# Antibody recognition of a MIP18 family-like domain

The target was a MIP18 family-like domain-containing protein, possibly represented by a single domain.

Target sequence: MSSLEDNIVKAIQKVYDPEIPVNIYELGLIYDIKIKDDGDVDIDMTLTSPFCPVAGTLPKEVAARVSEVEGVKKANVELVFEPAWSIDLMSDEAKLELNMTDNFSV

Starting antibody Fv: VH: QVQLVQSGAEVKKPGASVKVSCKAFGYPFTSYSIHWVRQAPGQGLEWVGWIFPLYGITNYAQKFQGRVTMTRDTSISTAYMELSRLRSDDTAVYYCARNLPDYPAFAIWGQGTMVTVSS VL: DIQMTQSPSSVSASVGDRVTIACRASESIDTYLNWYQQRPGKAPQLLIYAASNLQSGVPSRFSGSGSGTDFTLTINSLQPEDFATYYCQQSLGPHYTFGGGTKLEIK

Predicted starting complex, target first:
């Protein structure tokens, strides 16, 4: 993919989850990035919990940061909850940084 | 009213363990991380780690890896921090804290628990 | 880990003075910088989050500025209740770190 996609990913990597302080790309919250021919960018993202208090603010921060990338006309971010997020979606690097417990029965 | 209420002061000998509790009131306990911060007498603040109660996911400062365990009991909205193999320089006030709803800043603090480690 | 350096370590000032406290990060933390006030024998209290946002209930004489690595806390027209220790803290993560503190004393 082009340097545009790389720069979009870099912008997303500056956004952190306030409860699990790992950038949201390494956390596995980004499900899809579609760069359209007109320079619009559509992003599907999720949250670590459907009850997360940042449901209204985190997508707005992602849209704002991606919109600042050179070559992006407009960024549209949509919350999706299928598939549900799980800790298996985290990158291996992020998993190693966090001292995870196997307490996932909730 | 949102608040965090901690267990009482502890006096321990070197080599022992201590478990401090932090009970949450007035908010959905599982939706917010609980952070632990300590302060040795006359010293600054030192971050120990956090637990996210919904999944029990934890992260510890490097200094405490292998000696600290953070757990929770969601049925009573309570987080715990256990510190093992205590040394005299673990003497400190231990605070639990919670973030703002939408930003990682410690808006709510417990009253602190004094842990004294002495021979 | 990201190291946070505060200066000065202490300052003496009079009621009505303007005080500025500096905080520097060892690498860019964007605006993930918070300020806390701690009075003797009390838990810390959040003053400012995200570099410049006043926490609810904090008097307008407090202000914060900065981004990247260099941040300041300013107290205009110092009041008797402002004599305390002030801490900056980065919350970019994954490990949070505090500055060493600045003790503000009455002259």
């Amino acid at each position: 993919m082009s340097s545009l996609e790389d720069n979009i990913v870099k912008a997303i990597q500056k956004v952190y989850d306030p409860e699990i302080p790992v950038n949201i790309y390494e956390l596995g919250l980004i499900y899809d990035i579609k760069i359209k021919d007109d320079g619009d960018v559509d992003i599907d993202m999720t949250l670590t919990s459907p009850f997360c208090p940042v449901a209204g603010t985190l997508p707005k921060e992602v849209a704002a940061r991606v919109s600042e990338v050179e070559g992006v006309k407009k960024a549209n971010v949509e919350l999706v909850f299928e598939p549900a997020w799980s800790i298996d979606l985290m990158s291996d690097e992020a998993k190693l940084e966090l001292n995870m417990t196997d307490n996932f029965s909730v | 009213q949102v608040q965090l209420v901690q267990s009482g002061a502890e006096v321990k000998k070197p080599g022992a363990s201590v478990k401090v509790s932090c009970k949450a009131f007035g908010y959905p306990f599982t939706s917010y991380s609980i952070h632990w911060v300590r302060q040795a007498p006359g010293q600054g603040l030192e971050w120990v780690g956090w637990i996210f109660p919904l999944y029990g996911i934890t992260n510890y400062a490097q200094k405490f890896q292998g000696r600290v365990t953070m757990t929770r009991d969601t049925s009573i909205s309570t987080a715990y921090m256990e510190l093992s193999r205590l040394r005299s320089d673990d003497t400190a006030v231990y605070y639990c804290a919670r973030n703002l709803p939408d930003y990682p800043a410690f808006a709510i603090w417990g009253q602190g628990t004094m842990v004294t480690v002495s021979s | 880990d990201i190291q946070m350096t505060q200066s000065p370590s202490s300052v003496s000032a009079s009621v009505g003075d303007r005080v500025t406290i500096a905080c520097r990060a060892s690498e860019s933390i964007d605006t993930y910088l918070n300020w806390y006030q701690q009075r003797p024998g009390k838990a810390p209290q959040l003053l400012i989050y995200a570099a410049s946002n006043l926490q609810s209930g904090v008097p307008s004489r407090f202000s914060g500025s900065g981004s990247g690595t260099d941040f300041t806390l300013t107290i205009n027209s110092l009041q008797p209740e402002d004599f305390a220790t002030y801490y900056c803290q980065q919350s970019l993560g994954p490990h949070y770190t505090f500055g060493g503190g600045t003790k503000l004393e009455i002259k």

The site consisted mainly of target loops, including a stretch from Y16 to P21 and smaller patches around T48, P53, W85 and L98, with R65, I87 and E97 contributed by helices. Numbering is sequential along each chain, and antibody residues are marked VH or VL. All structures and changes in binding came from computation, not from experiment. Each mutant was built on, and compared with, the best design so far, called the baseline.

## 1. VH Y55F + VH D102E + VL D30W + VL G93D

Introducing these substitutions decreased predicted affinity. In the baseline, VH Y55 lay against target W85, VH D102 met target T57, VL G93 grazed target P21, and VL D30 formed a salt bridge with target R65. Tryptophan could not preserve that charge pair, which offered one plausible cause, but the mutant gave no reliable structure in which to examine it.

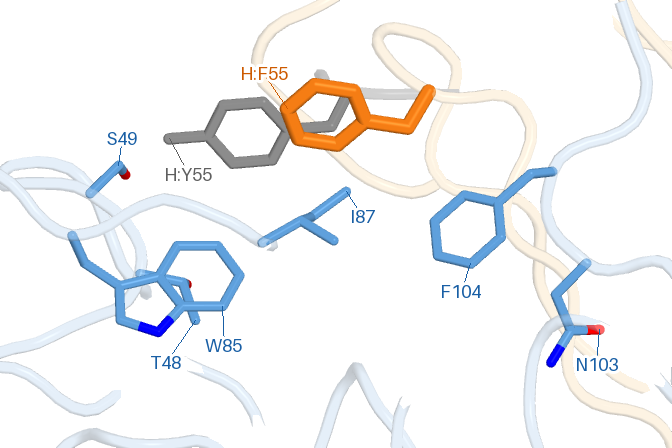
VH Y55F near target T48, W85 and I87, with the old side chain gray, the new one orange and target residues blue. In every panel, a dashed line is a polar contact in that particular model; the text goes by what most predictions agree on, which may be fewer bonds.

## 2. VH Y32I + VL H95N

As a result of this pair, modelled affinity fell. VH Y32 in CDR-H1 had rested on target P53, whereas VL H95 in CDR-L3 had no persistent partner. Aromatic faces pack well against proline rings, and branched isoleucine may have been a poor replacement, although the new binding geometry was uncertain.

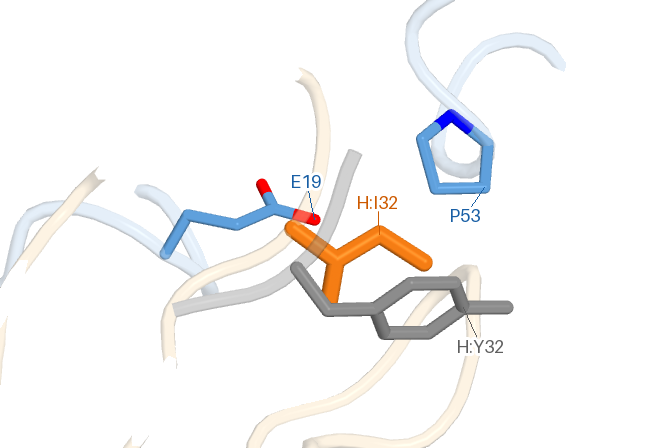
VH Y32I beside target E19 and P53.

## 3. VL H95R

Set against the baseline, VL H95R was predicted to outperform it and became the new baseline. Neither histidine nor arginine held a steady target contact in these models, but VH T58 gained a hydrogen bond to target N99. A longer, positively charged side chain may also have suited the nearby acidic target E97.

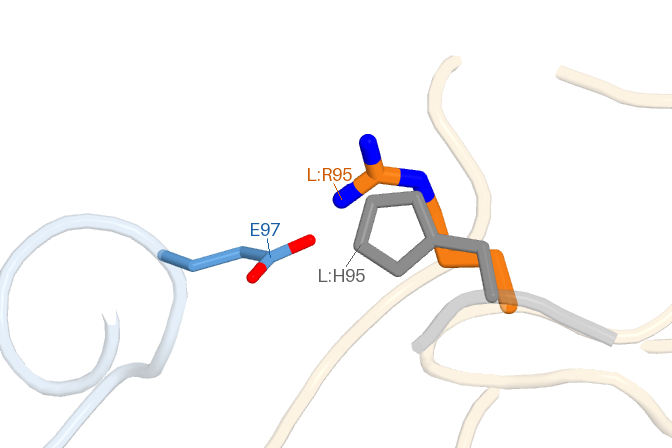
VL H95R with target E97.

## 4. VH T58S + VH D102G

These substitutions appeared to leave predicted affinity lower. VH T58 in CDR-H2 had made two kinds of hydrogen bond with target N99, one between backbones, and VH D102 in CDR-H3 had leaned on target T57. The antibody now sat differently: serine only skimmed target N103 to S105, and glycine made glancing contacts around target P18 and T48. Losing the bonds to target N99 may have mattered, but the shift could not be assigned to either substitution.

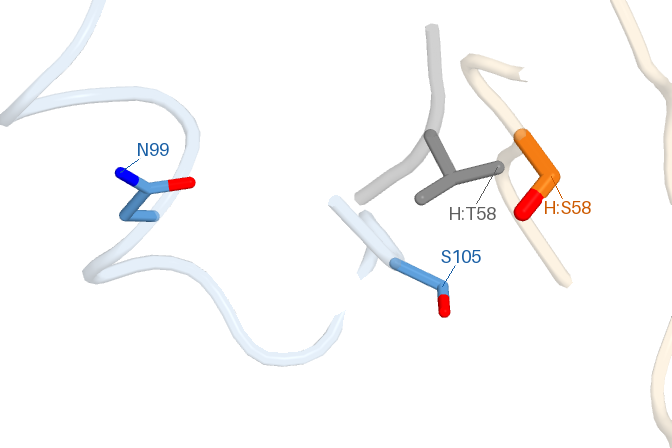
VH T58S with target N99 and S105.

## 5. VH D102G + VL Y96F

Introducing this pair increased predicted affinity, and both were carried forward. Glycine gave up the contact with target T57 and lay lightly against target P18, P53 and V54. VL F96 kept its ring on target P21, so that contact did not require the tyrosine hydroxyl. Meanwhile VH N99 gained a hydrogen bond to target E19. Removing polar groups beside largely nonpolar surfaces may have let the loops settle better.

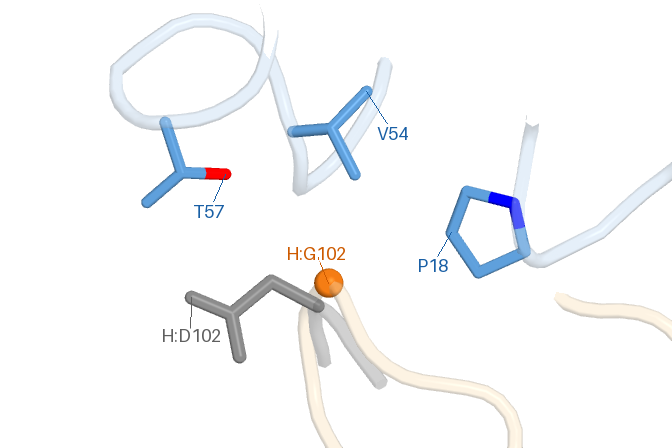
VH D102G among target P18, V54 and T57.

## 6. VH Y32I + VH L54F + VH Y55D + VH G102F

With these substitutions, computed affinity dropped sharply, and the antibody could not be placed with confidence. VH Y32 had covered target E19 and P53, while VH Y55 had packed against target W85 and I87 and hydrogen-bonded to the backbone of target T48. Both rings were removed, and new ones were added at VH 54 and 102, where contact had been marginal. Lost packing and fresh crowding were both possible causes.

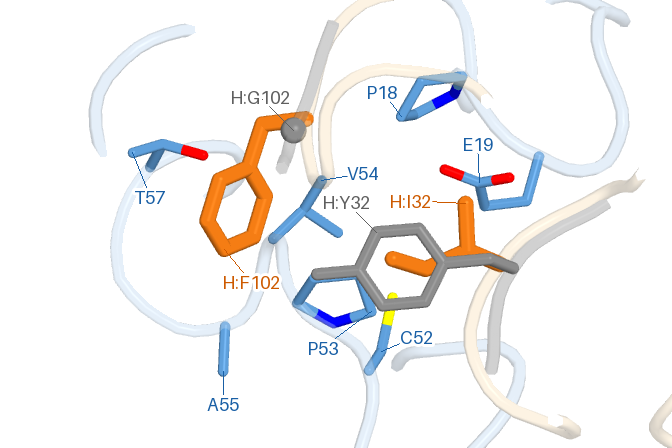
VH G102F and VH Y32I laid onto the earlier design's pose, near target P18, E19, P53 and V54.

## 7. VH T58S

On its own, VH T58S roughly matched the baseline in the predictions and was not retained. Serine kept the backbone-to-backbone hydrogen bond with target N99, though not the additional bond, and neighbouring VH I57 exchanged target L98 for target I20. The threonine methyl group thus seemed dispensable in this background.

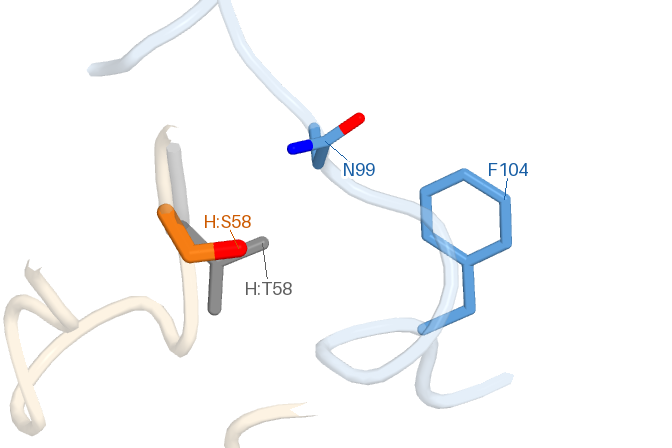
VH T58S beside target N99 and F104.

## 8. VL R95I

VL R95I seemed to weaken modelled binding. In the current baseline, the arginine formed a salt bridge with target E97, whereas isoleucine found no lasting partner. VL P94 and VH N59 also lost contacts with target E97, and VH T58 lost a hydrogen bond to target N99. The charge pair probably helped hold this target segment against both antibody chains.

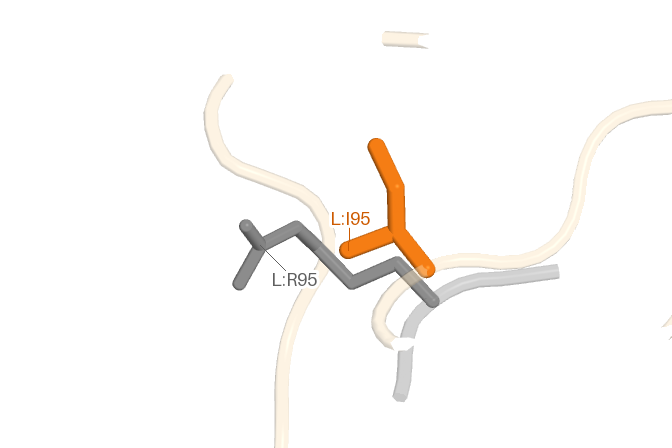
VL R95I, with the old binder laid onto the new pose.

## 9. VH L54E + VL P94S

Introducing these substitutions left predicted affinity about the same, and the baseline stood. VH L54 had only brushed target T48 and S49, so little was forfeited when glutamate made no steady contact. Serine at VL 94 met target P21, whereas proline had met target E97. Hydrogen bonds to target E19 and E97 disappeared, as did the packing of VL L92 on target Y16. The contacts did not explain why these losses were tolerated.

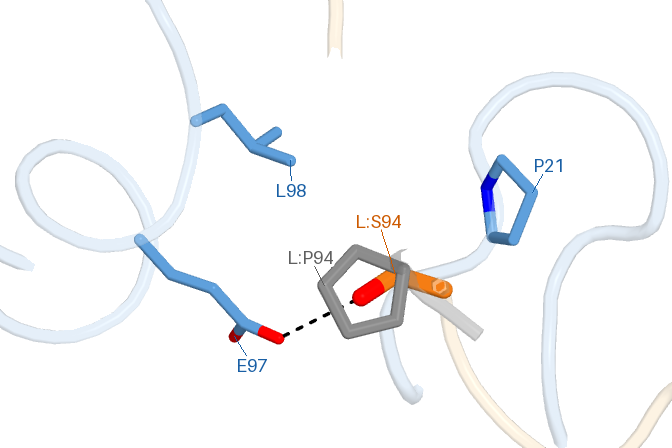
VL P94S with target P21, E97 and L98.

## 10. VH Y32F + VH F52L + VH L54I + VH P101A

As a result of these substitutions, expected affinity fell steeply, with no dependable model of the complex. VH F52 had lain across target E19 and I20, and VH Y32 across target E19 and P53; the other two residues were peripheral. Although the exchanges looked conservative, leucine lacked the broad face of phenylalanine, and alanine lacked proline's restraint on the CDR-H3 backbone. Several small mismatches may have added up.

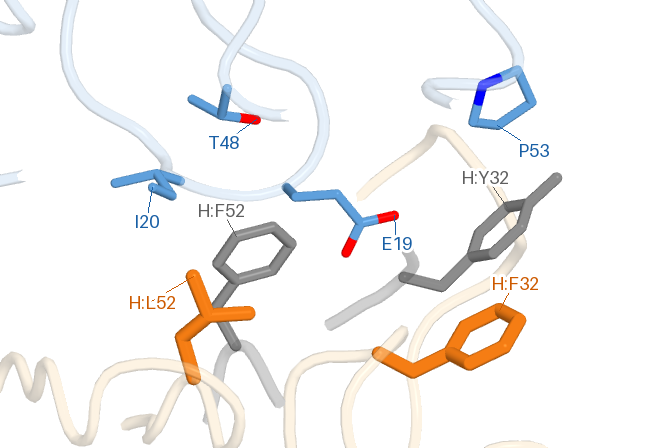
VH F52L and VH Y32F near target E19, I20 and P53.

## 11. VH I57T + VH T58Y + VH P101E + VH G102Y

This set was predicted to underperform the baseline by a wide margin, and its binding mode was unresolved. VH I57 had nestled against target L98 and M100, a hydrophobic patch presumably less suited to threonine. Tyrosines added bulk at VH 58, which had bonded to target N99, and at VH 102, where glycine had skirted target P18, P53 and V54. Any effect at VH 101, on the fringe of target P53, could not be separated from these.

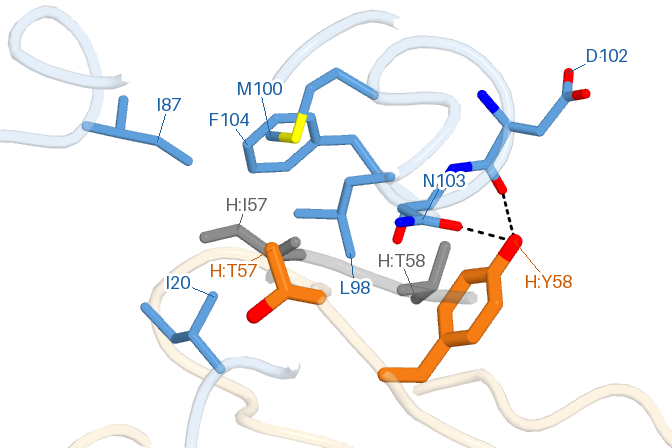
VH I57T and VH T58Y near target I20, I87, L98 and M100.

## 12. VL Y32W

VL Y32W appeared to leave computed affinity far lower. The CDR-L1 tyrosine had packed against target Y16, and no convincing placement emerged with tryptophan. As the only substitution, it showed that aromatic character was not enough here. The larger indole may have fitted poorly, or the hydroxyl may have been needed.

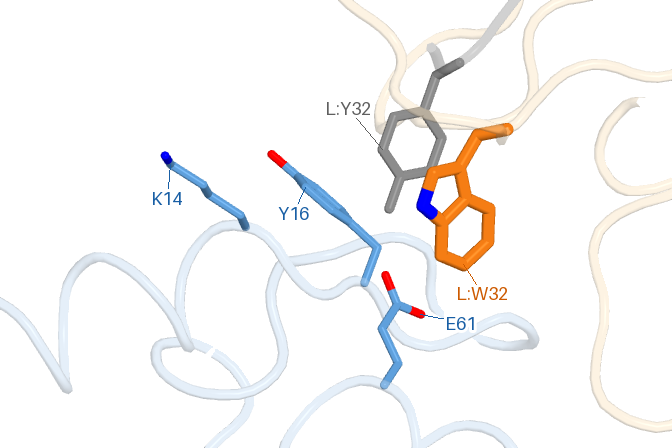
VL Y32W with target K14, Y16 and E61.

## 13. VH P101S + VL I29V + VL R95H + VL F96W

Introducing this combination greatly decreased predicted affinity. Histidine at VL 95 lost the salt bridge to target E97, and VH N99 lost its hydrogen bond to target E19. VL W96 still lay on target P21, while VH S101 and VL V29 had no steady partners. The missing charge pair echoed mutant 8, though the bulkier ring may have contributed too.

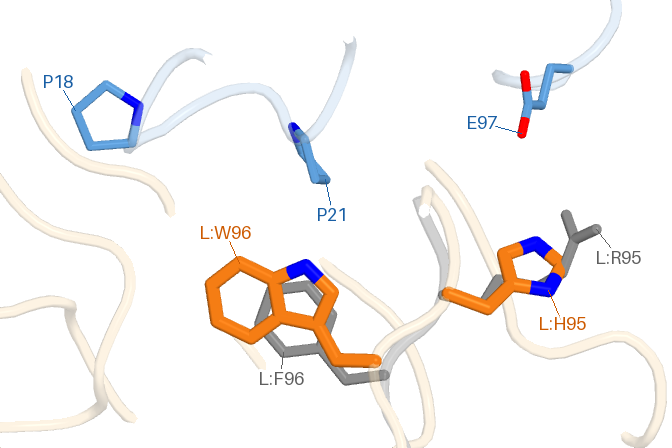
VL F96W and VL R95H beside target P18, P21 and E97.

## 14. VH P28I + VH S31D + VH T58S + VH Y103E

As a result of these substitutions, modelled affinity rose, and all four entered the baseline. The contacts offered no clear reason. VH I28 had no regular contact, VH E103 grazed target P18 as tyrosine had, and VH S58 kept only the backbone pairing with target N99. VH D31 gave up serine's hydrogen bond to the backbone of target F51, and VH Y32 no longer packed against target P53. An indirect effect on loop shape was possible.

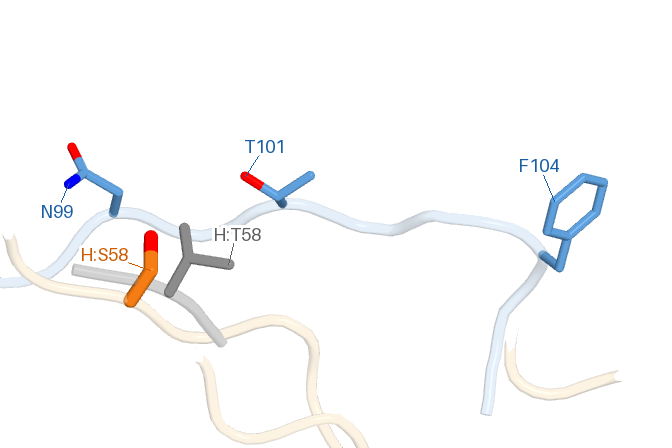
VH T58S near target N99, T101 and F104.

## 15. VH L54T + VH E103D

This pair ranked far below the baseline in predicted binding and yielded no trustworthy complex. VH L54 had by now come to rest on target V106, a nonpolar contact that the smaller, more polar threonine might not sustain. VH E103 had scarcely reached target P18, so any cost of shortening it was not evident from its contacts.

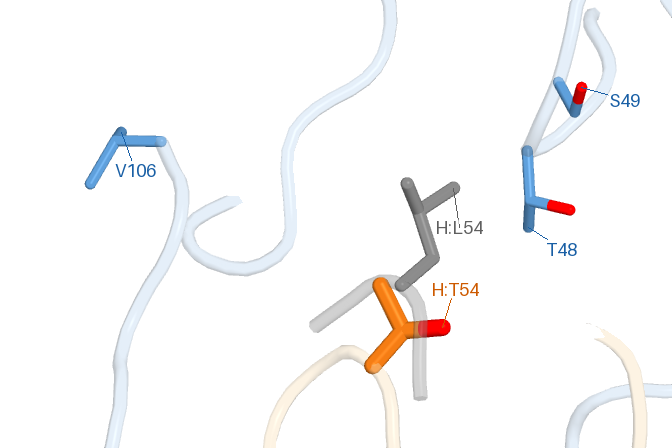
VH L54T with target T48, S49 and V106.

## 16. VL L92I + VL G93D

These CDR-L3 substitutions seemed to leave expected affinity much lower, with the docking uncertain. VL L92 had pressed against target Y16, and VL G93 had lain at the edge of target Y16 and P21. Isoleucine moved the branch point toward the backbone, while aspartate added bulk and charge near two rings. VL G93D had also featured in mutant 1, which made it suspect, but it was never tested alone.

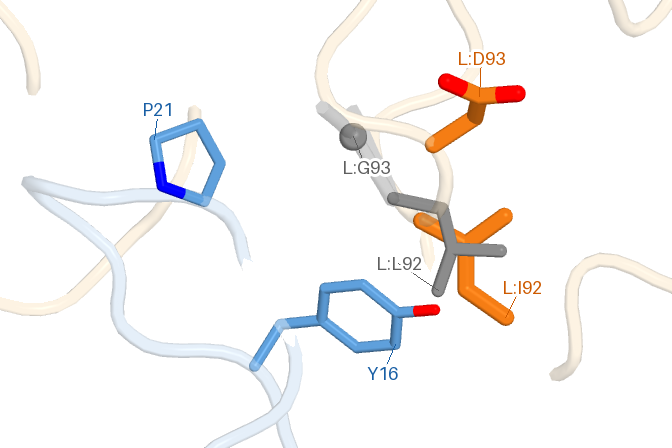
VL L92I and VL G93D laid onto the earlier design's pose, beside target Y16 and P21.

## 17. VH F52K + VH Y55V

Introducing this pair into CDR-H2 severely reduced predicted affinity, and no well-defined complex resulted. Lysine replaced the ring that had covered target E19 and I20. Valine could neither reproduce the tyrosine's hydrogen bond to target T48 nor readily span target W85 and I87. As in mutants 6 and 10, the loss of aromatic surface from this loop was a likely cause.

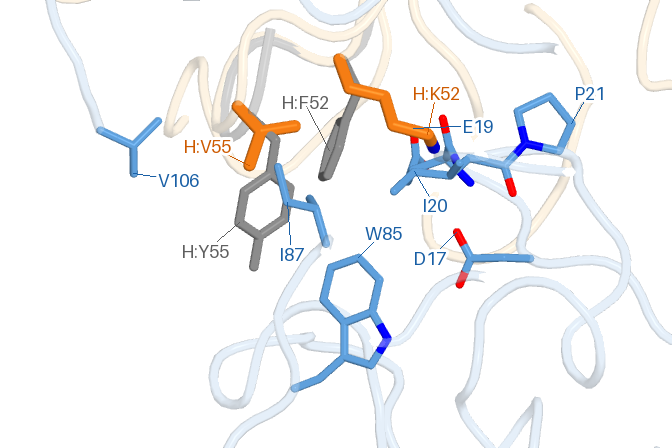
VH F52K and VH Y55V laid onto the earlier design's pose, near target E19, I20, W85 and I87.

## 18. VH P101E + VH F106S + VL L33F + VL Q55H

With these substitutions, computed affinity increased, and all were kept. VH P101 had only glanced off target V54, whereas glutamate packed against target P53, presumably through its methylene groups. VH Y32 lost its packing on target E19. The other three positions had no steady target contact before or after, but might have adjusted loop support, so the gain could not be credited to glutamate alone.

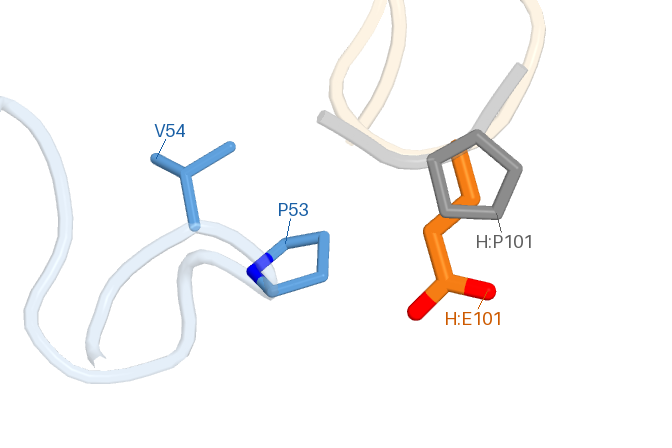
VH P101E beside target P53 and V54.

## What the target wanted from a binder

Mutant 18 was the best design overall and was predicted to bind far better than the starting antibody. It carried VH P28I + S31D + T58S + P101E + D102G + Y103E + F106S and VL L33F + Q55H + H95R + Y96F.

Final sequence: VH: QVQLVQSGAEVKKPGASVKVSCKAFGYIFTDYSIHWVRQAPGQGLEWVGWIFPLYGISNYAQKFQGRVTMTRDTSISTAYMELSRLRSDDTAVYYCARNLEGEPASAIWGQGTMVTVSS VL: DIQMTQSPSSVSASVGDRVTIACRASESIDTYFNWYQQRPGKAPQLLIYAASNLHSGVPSRFSGSGSGTDFTLTINSLQPEDFATYYCQQSLGPRFTFGGGTKLEIK

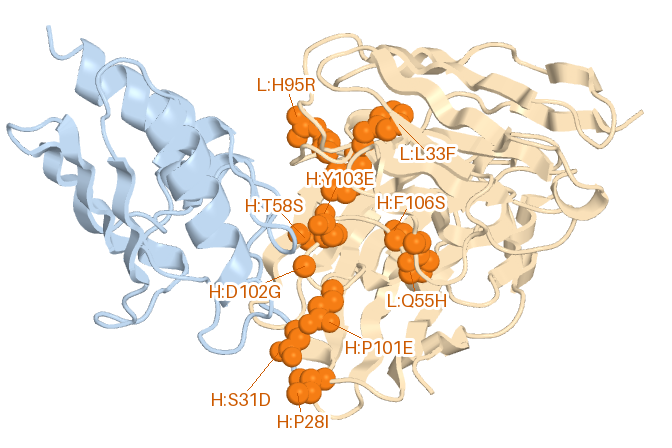
The final complex, with the target pale blue, the binder pale orange and side chains that differ from the start as orange spheres.

The predictions favored a close-fitting, largely aromatic cradle for the target loop from Y16 to P21. VL Y32 and VL L92 held target Y16, VH P104 met target P18, VH F52 covered target E19 and I20, and VH W50 and VL F96 lay on target P21. The small polar residues VH S33 and VH N99 supplied hydrogen bonds to target E19.

Around this core, the models favored tyrosine at VH 55 for target T48, W85 and I87, and a hydrophobic residue at VH 57 for target L98 and M100. Either serine or threonine at VH 58 allowed backbone pairing with target N99. Complementary charges completed the interface, with VL D30 facing target R65 and VL R95 facing target E97; only the arginine was supported by single substitutions.

The predictions disfavored tryptophan at VL 32 and removal of the arginine at VL 95. On the weaker evidence of combined substitutions, they also argued against losing the rings at VH 52 and 55, placing large aromatics at VH 102, or putting aspartate at VL 93. The favored designs kept the central rings and varied the residues around them.